The target is calcium- and integrin-binding protein 1 (CIB1): MGASGSRLPRDLLGEYQELTFLTKQEILLAHKRFSELLPKEDRDQAFTTRIPKSKILMLPELRANPFRHRICHVFSTTDDREGGLSFEDFLDMLSVFSDSATPEIKSHYAFRIFDFDDDGTLDKKDLENLVNCLTGEGEDSRLSAMEMDQLIQNILEESDIDKDGTINLSEFQHIISRSPDFTSSFKIVL

The starting design is a 63-residue minibinder: PISFALIFPKVFLLAAGSGDNKELIKYIEESLKELDEDKGSDKEKIYEDKKFLSVVLEKLKSQ

Folding the sequences together gives this model.
């Protein structure tokens, strides 16, 4: 409580409540957790400081997440590819991952997270990256090249409505709209 | 009745959350059971889908 350093002004708290899907308590907790990642002497600068990705990824809620690097990249508003988060970036991340975010917003951000080359479609390479995140990378992968190719073919047969070998945002949103409990599956809680 | 088209995205959505691996593990185990009970689908396709889920499950349990 009092160990968070700088206080969160009431006007700013109200603004964040209006701009996110987060409750007052969730924003206060986010502020506490974000500030604790800063050196003690820098905590009064939480609202103007960008925390590097390496420190963001120390959060237990992200540390074991296989998509943690993509998450930081997608929510970071900087151009430097480091994936550092401002406090507002951090709130936006938590907002999208909250139970209160709409299916449309969650599906849009899930697509961006899975779009490893940021080209607006999920192609074969993106799908291979997705699979490798879960099964193991490089020499640790337990799928042979043939097994990977067949799995990607299975995914595309069921997902690629226009048969161009990619999945666009609309196709992706359609696929996941049929998944039961999609919004509760795509969730991060502090 | 859940096809792989529904299973695949949910596996990745659960993995992208900070949720307990127990929920993802449970979902994969249930999905494997449903695929074992599927009598009408292409057997080769089911084999590859099950292989993927089994590899992920084994990795999750080894953590």
């Amino acid at each position: 409580m009092g160990a968070s350093g700088s206080r969160l002004p009431r006007d700013l708290l109200g603004e964040y409540q209006e701009l996110t899907f987060l409750t007052k308590q969730e924003i206060l907790l986010a502020h506490k957790r974000f500030s604790e990642l800063l050196p003690k002497e820098d905590r009064d600068q939480a609202f103007t400081t960008r925390i590097p990705k390496s420190k963001i990824l120390m959060l237990p809620e992200l540390r074991a997440n296989p998509f943690r690097h993509r998450i930081c990249h997608v929510f970071s508003t900087t151009d430097d590819r480091e994936g550092g988060l401002s406090f507002e970036d951090f709130l936006d991340m938590l907002s999208v991952f909250s139970d209160s975010a709409t299916p449309e917003i969650k599906s849009h951000y899930a697509f961006r997270i899975f779009d490893f080359d940021d080209d607006g479609t999920l192609d074969k390479k993106d799908l291979e990256n997705l699979v490798n995140c879960l099964t193991g990378e490089g020499e640790d992968s337990r799928l042979s090249a043939m097994e990977m190719d067949q799995l990607i073919q299975n995914i595309l047969e069921e997902s690629d409505i226009d048969k161009d070998g990619t999945i666009n945002l609309s196709e992706f949103q359609h696929i996941i709209s049929r998944s039961p409990d999609f919004t509760s599956s795509f969730k991060i809680v502090l | 009745p859940i096809s792989f088209a529904l299973i695949f995205p949910k596996v990745f959505l659960l993995a992208a959350g900070s949720g307990d691996n127990k929920e993802l593990i449970k979902y994969i185990e249930e999905s494997l059971k449903e695929l074992d009970e599927d009598k009408g689908s292409d057997k080769e396709k089911i084999y590859e889908d099950k292989k993927f889920l089994s590899v992920v499950l084994e990795k999750l349990k080894s953590q």

The site is a largely hydrophobic groove lined by target residues such as Phe67, Phe114, Leu134, Ile155 and Phe186, with the charged Glu147, Glu158 and Asp181 at its rim. Binder helix 1 lies along the groove, and the loop after it meets the target's C-terminal tail. Binder helix 3 runs alongside, covering target Thr135, Glu147 and Leu151.

All structures and binding outcomes here are computed predictions, and none is measured. Each step edits the current lead, meaning the best design so far. Among the residues named, those numbered below 60 are the binder's and the rest are the target's.

## Step 1: Glu48Tyr

Computed binding goes up with Glu48Tyr. On helix 3, the glutamate lies against target Glu147 and Gln150, and tyrosine keeps both contacts while reaching Met146. The ring probably helps by covering more surface and removing a negative charge beside Glu147. This variant becomes the current lead.

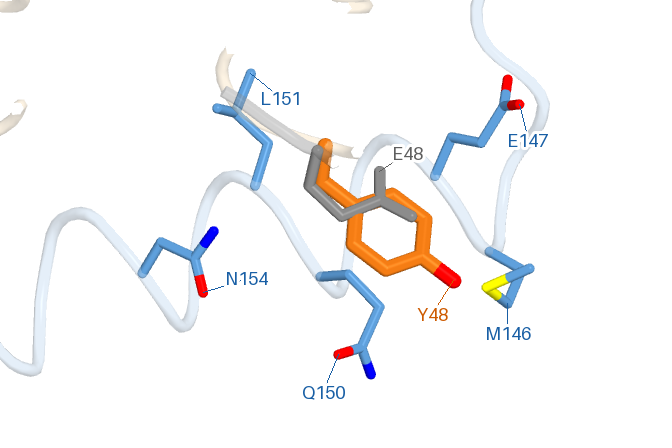
Glu48Tyr beside target Met146, Glu147 and Gln150, with the old side chain gray, the new one orange and target residues blue. Here and below, any dashes link polar atoms that lie close in one sampled model; the text counts only contacts that most of the models share.

## Step 2: Lys59Val

Lys59Val scores level with the current lead and is not kept. Near the end of helix 3, valine holds the lysine's contact with target Thr135 and adds Arg142. Neither the length nor the charge of lysine appears essential here.

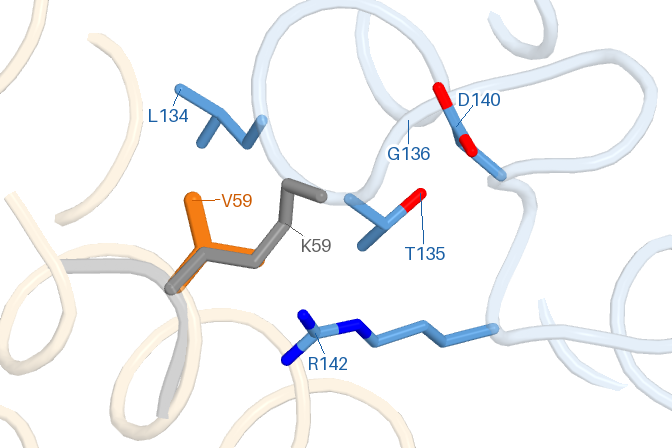
Lys59Val near target Thr135 and Arg142.

## Step 3: Leu14Asp/Ala15Val/Lys51Ala

With Leu14Asp/Ala15Val/Lys51Ala, predicted affinity decreases sharply. On helix 1, Asp14 replaces leucine's packing against target Ser185 with a hydrogen bond, and Val15 touches Pro66 and Phe67 as well as Leu134. On helix 3, Ala51 gives up the salt bridge to target Glu147 and most of the contact with Leu143. Lost packing, crowding and the missing charge pair could each contribute.

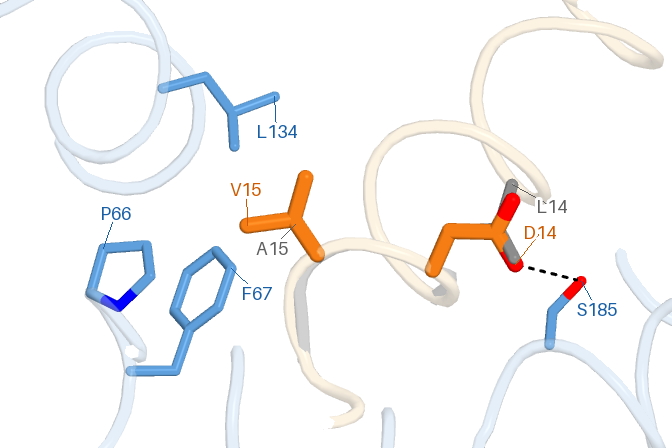
Ala15Val and Leu14Asp with target Pro66, Phe67, Leu134 and Ser185.

## Step 4: Lys10Glu/Ser18Gln/Lys45Tyr

Lys10Glu/Ser18Gln/Lys45Tyr is inferior to the current lead by the score. Glu10 hydrogen-bonds to target Ser179 but puts a like charge beside Asp181, the lysine's former partner. Tyr45 loses the salt bridges to target Glu157 and Glu158. Gln18 keeps its backbone bond to target Lys187 and touches more of the tail, so the lost charge pairing is the likelier cause.

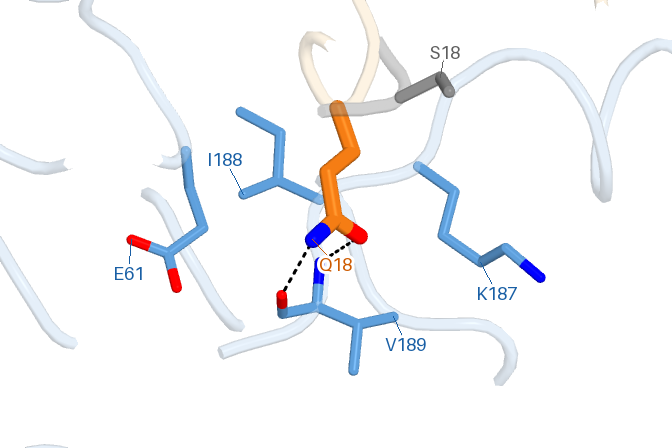
Ser18Gln with target Glu61, Lys187, Ile188 and Val189.

## Step 5: Phe52Asn

Phe52Asn is predicted to be damaging. The phenylalanine projects from helix 3 onto target Val131, Thr135 and Leu151, whereas asparagine meets only Gln150 and Leu151. A small polar amide is probably a poor cover for this mostly nonpolar patch.

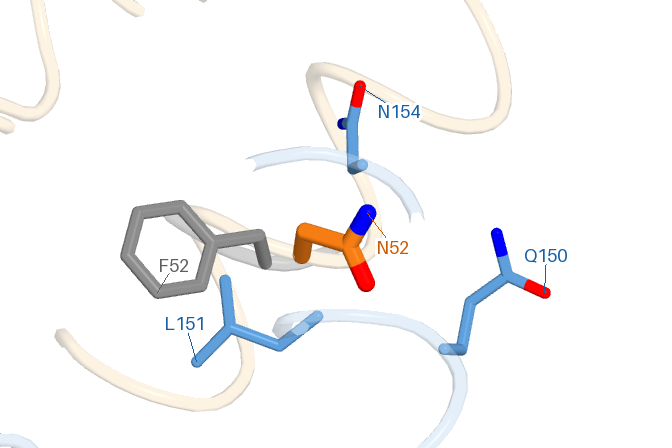
Phe52Asn near target Gln150, Leu151 and Asn154, with the old binder overlaid on the new pose.

## Step 6: Val55Trp

Val55Trp sends computed binding down steeply. Tryptophan keeps valine's contacts with target Thr135 and Arg142 and extends to Ser141 and Leu143. On helix 1, however, Phe4, Pro9 and Phe12 lose touch with target Leu151, Ile176 and Phe67, respectively. Fitting so large a ring against the target loop may disturb how helix 1 sits.

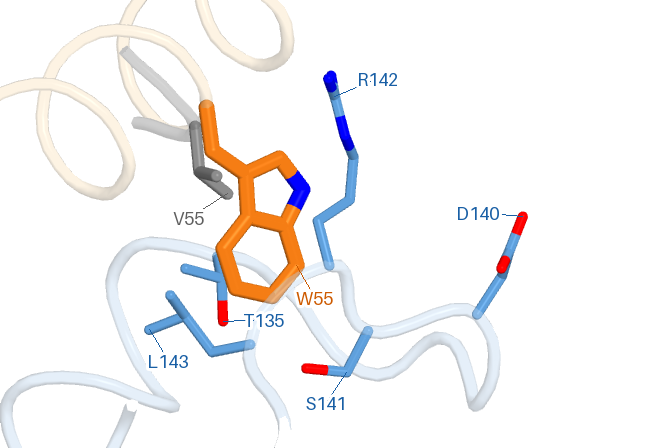
Val55Trp with target Thr135, Ser141, Arg142 and Leu143.

## Step 7: Ala15Val

On its own, Ala15Val scores below the current lead. Alanine rests on target Leu134, while valine here only grazes Glu61 and Asn65, and nearby binder Phe12 and Leu13 lose some groove contacts. The branched side chain may fit poorly at this end of helix 1, which could also explain part of the larger drop in step 3.

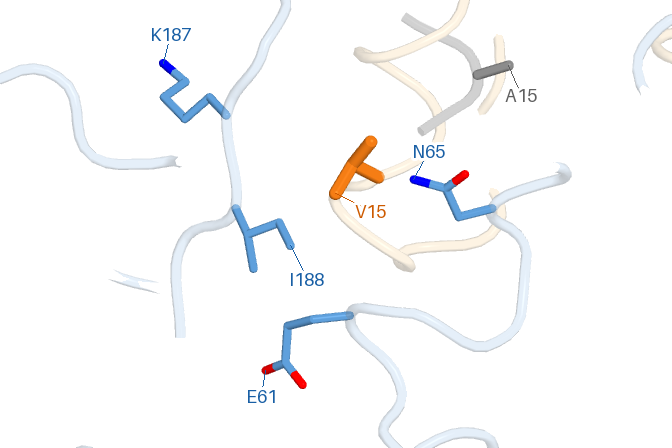
Ala15Val near target Glu61 and Asn65, with the old binder overlaid on the new pose.

## Step 8: Asp49Met

Predicted affinity increases with Asp49Met. The aspartate on helix 3 hydrogen-bonds to target Asn154 but lies close to the acidic Glu158. Methionine only brushes Leu151 and Ile155, while binder Ser3 and the Phe4 backbone gain hydrogen bonds to Glu158. Relief of repulsion seems a better explanation than new packing. The edit joins Glu48Tyr in the current lead.

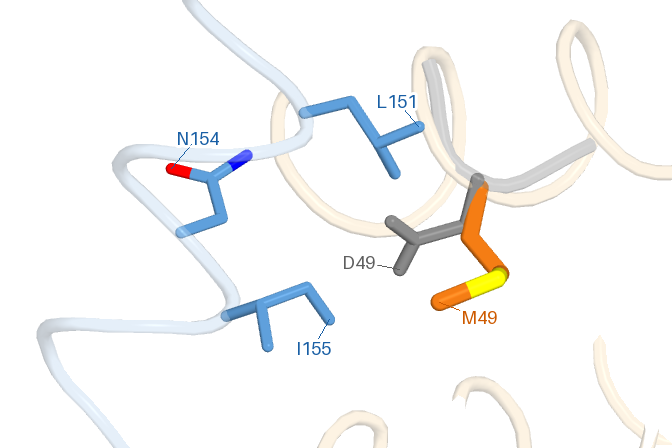
Asp49Met with target Leu151, Asn154 and Ile155.

## Step 9: Phe4Tyr

Phe4Tyr leaves computed binding about the same, and the current lead stands. At the start of helix 1, tyrosine lies against target Glu158, where phenylalanine makes a backbone hydrogen bond. Binder Ser3 and Ala5 also lose their bonds to Glu158, but Lys45 gains a salt bridge to it, which may compensate.

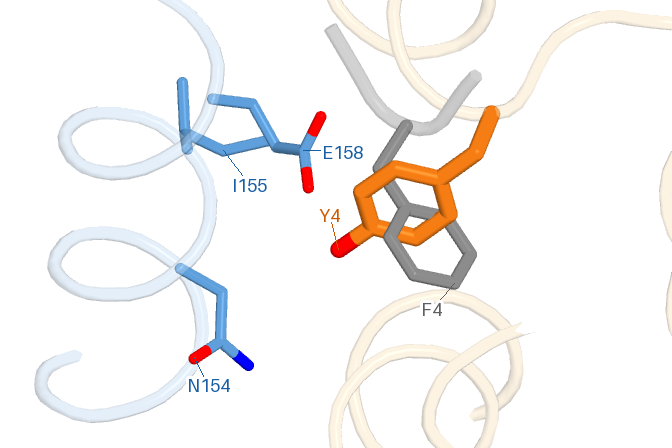
Phe4Tyr beside target Asn154, Ile155 and Glu158.

## Step 10: Ser3Ala/Ala16Glu/Tyr48Asp

Ser3Ala/Ala16Glu/Tyr48Asp scores far below the current lead. Ala16 nestles against target Phe67 and Phe186, whereas Glu16 finds no stable partner, and the binder moves in the site. Asp48 loses target Met146 and Glu147 while bonding to Asn154, and Ala3 holds Glu158 through its backbone. A charge facing the aromatic pocket is a plausible cause, though the edits are not separated.

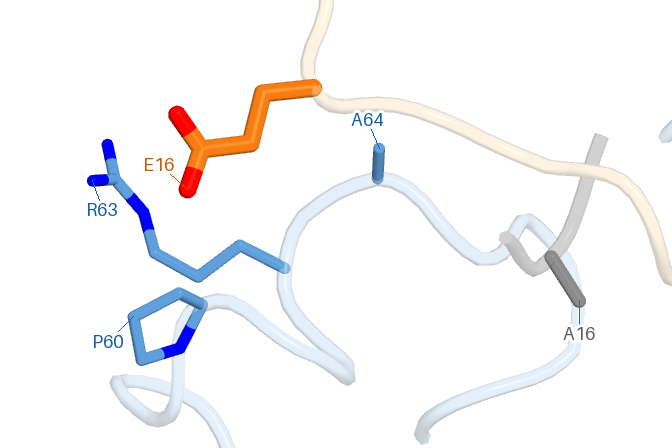
Ala16Glu near target Pro60, Arg63 and Ala64, with the old binder overlaid on the new pose.

## Step 11: Ser18Tyr/Tyr47Arg/Lys51Trp

Computed binding goes down with Ser18Tyr/Tyr47Arg/Lys51Trp. In the binder loop, Tyr18 bonds to the backbone of target Ser184 but forfeits serine's hydrogen bonds with Lys187 and Val189. Trp51 trades the salt bridge to target Glu147 for a hydrogen bond, and Arg47 loses what is only a faint contact with that residue. Either the looser hold on the tail or the lost charge pair could be responsible.

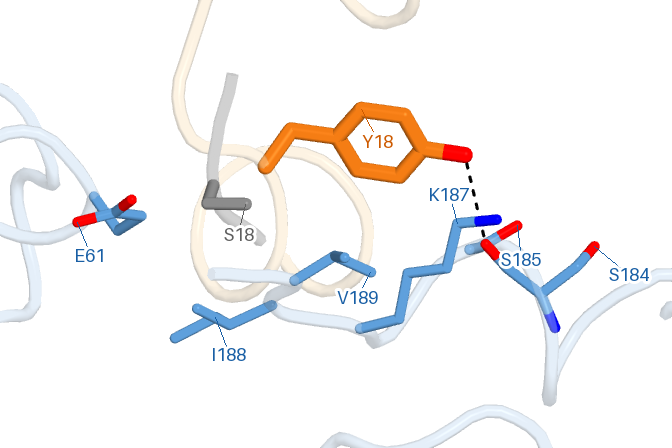
Ser18Tyr with target Ser184, Lys187 and Val189.

## Step 12: Val11Phe

Val11Phe is predicted to be severely damaging. Valine hardly reaches target Leu134, and phenylalanine makes firm contact with it. But the binder repositions, and Phe8 leaves target Val131 and Ile155 for Phe114 and Leu130. The added bulk seems to displace helix 1, at a cost the new contact cannot repay.

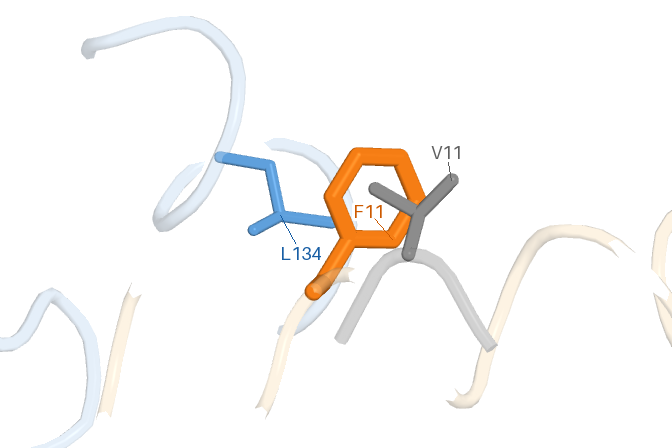
Val11Phe beside target Leu134.

## Step 13: Ala5Trp/Lys10Ile/Phe52Trp

Ala5Trp/Lys10Ile/Phe52Trp is far inferior by the score. Trp5 reaches past target Glu158 to Leu127, Ile167 and Ile175, and Trp52 spreads onto Leu134 and Leu143. Ile10 touches target Leu134 and loses lysine's links to Ser179 and Asp181. The binder again changes position, suggesting too much bulk, a lost polar anchor or both.

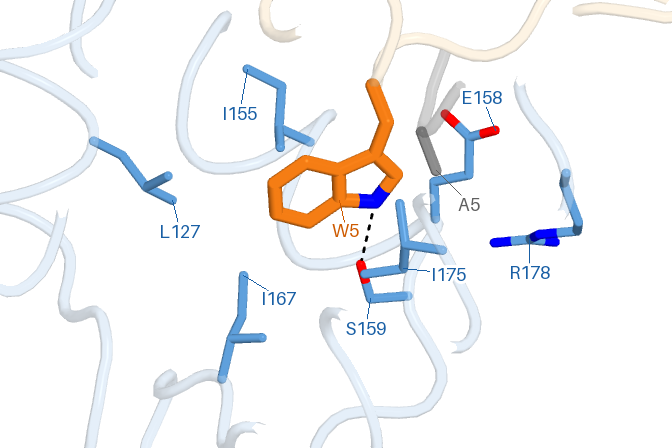
Ala5Trp among target Leu127, Ile155, Glu158, Ile167 and Ile175.

## Step 14: Phe8Leu

Phe8Leu decreases predicted affinity. From helix 1, the phenylalanine spans target Val131, Leu151 and Ile155, and leucine retains only Ile155. Hydrophobic character alone seems insufficient without the reach of the ring.

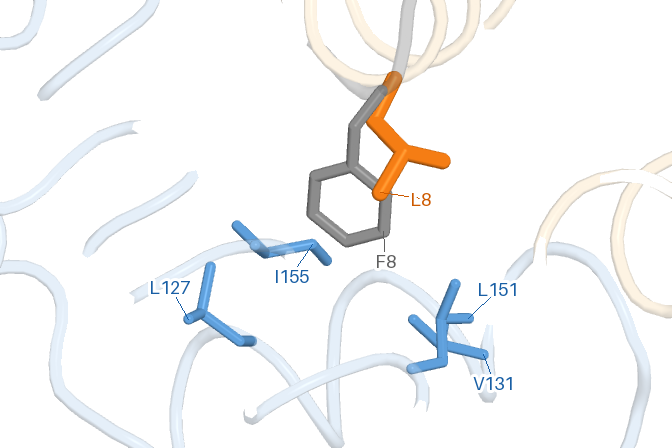
Phe8Leu with target Leu127, Val131, Leu151 and Ile155.

## Step 15: Pro9Phe/Leu13Ile/Ala16Ile

Pro9Phe/Leu13Ile/Ala16Ile scores above the current lead and replaces it. Where proline touches target Ile176, Phe9 enters a pocket formed by Phe114, Leu122, Leu127, Ile167, Phe172 and Ile175. Ile16 keeps alanine's contacts, including the backbone bond to target Asn65, and adds Phe97, Ile113 and Phe114. Ile13 keeps leucine's aromatic neighbors and adds Ser185.

Fuller occupation of the hydrophobic groove probably explains the gain, and removing proline may also steady helix 1. No single edit can be given the credit.

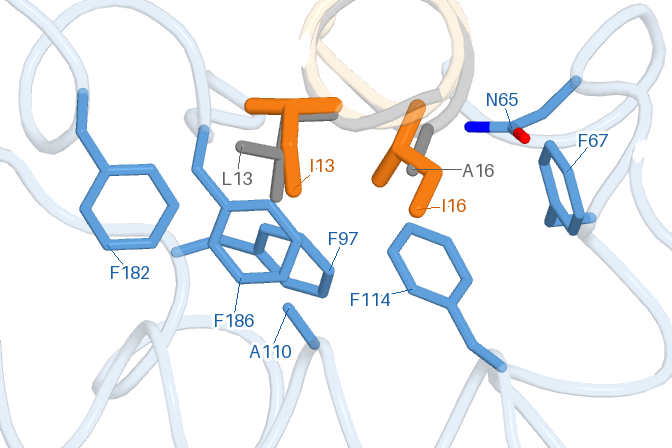
Ala16Ile and Leu13Ile with target Phe67, Phe97, Phe114, Phe182 and Phe186.

## Step 16: Val55Gln

Val55Gln is predicted to be tolerated, with no clear gain, and is not carried forward. Valine's packing against target Thr135 and Arg142 gives way to glancing contacts with those residues, Ser141 and Leu143. This edge seems to accommodate a flexible polar side chain more readily than the rigid tryptophan of step 6.

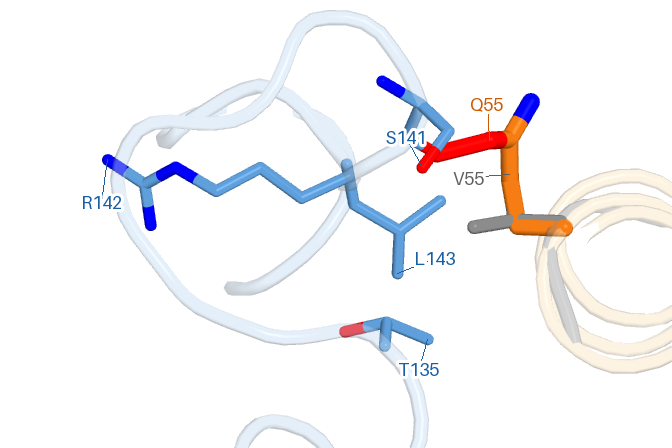
Val55Gln near target Thr135, Ser141, Arg142 and Leu143.

## Step 17: Met49Leu

Predicted affinity holds steady with Met49Leu, so methionine stays. Methionine lightly touches target Leu151 and Ile155, and leucine skims only Leu151. Their equivalence supports the idea that step 8 works mainly by removing the aspartate's charge.

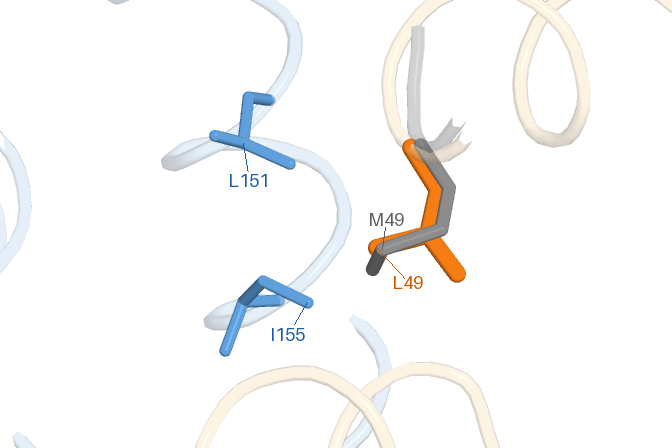
Met49Leu beside target Leu151 and Ile155.

## Step 18: Ile13Leu/Ser18Thr/Val55Leu

Ile13Leu/Ser18Thr/Val55Leu scores about the same as the current lead, which is retained. Like isoleucine, Leu13 sits against target Phe114, Phe182 and Phe186. Thr18 preserves the backbone bond to target Lys187 but not the bond to Val189, and Leu55 moves off Thr135 toward Ser141 and Leu143. Unless opposing effects cancel, the result suggests that step 15 owes more to positions 9 or 16 than to 13.

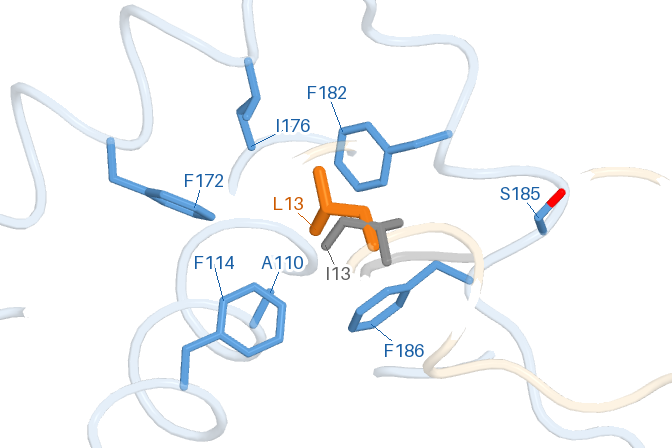
Ile13Leu among target Phe114, Ile176, Phe182 and Phe186.

## The best design and what the target favors

The best design comes from step 15 and carries Pro9Phe/Leu13Ile/Ala16Ile/Glu48Tyr/Asp49Met. It scores far above the start, and its interface is predicted with confidence.

Its sequence is: PISFALIFFKVFILAIGSGDNKELIKYIEESLKELDEDKGSDKEKIYYMKKFLSVVLEKLKSQ

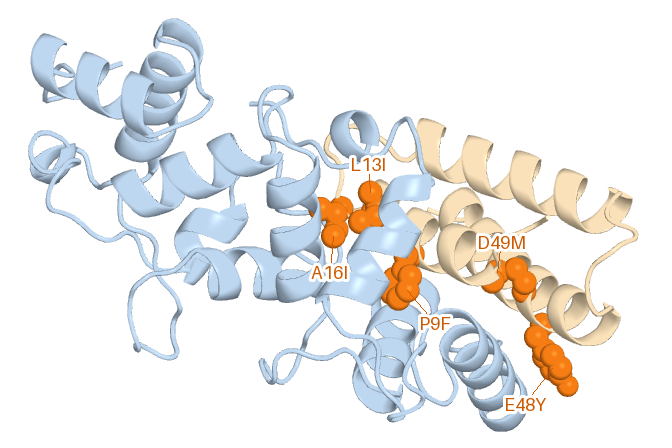
The final complex, with the target pale blue, the binder pale orange and side chains that differ from the start as orange spheres.

The predictions favor a binder whose helix 1 fills the groove with hydrophobic side chains: phenylalanine at 8, 9 and 12, isoleucine or leucine at 13, and isoleucine at 16. Phe52 extends that surface from helix 3. Single edits support Phe8 and Phe52, while Phe9 and Ile16 are supported as part of a group and Phe12 only by its contacts.

Along the acidic rim, the predictions favor tyrosine at binder position 48 and methionine or leucine at 49 over acidic residues. Lysines at 10, 45 and 51 pair with target carboxylates and look worth keeping, although none is changed in isolation. Serine or threonine at 18 maintains the backbone pairing with the target's tail. Positions 4, 55 and 59 accept some substitutions without a predicted gain.

The predictions argue against a charge facing the aromatic pocket at 16, acids beside the target's own acids, and extra bulk such as Phe11, Val15 or Trp55. A larger side chain appears to help where there is room for it and helix 1 stays seated in the groove.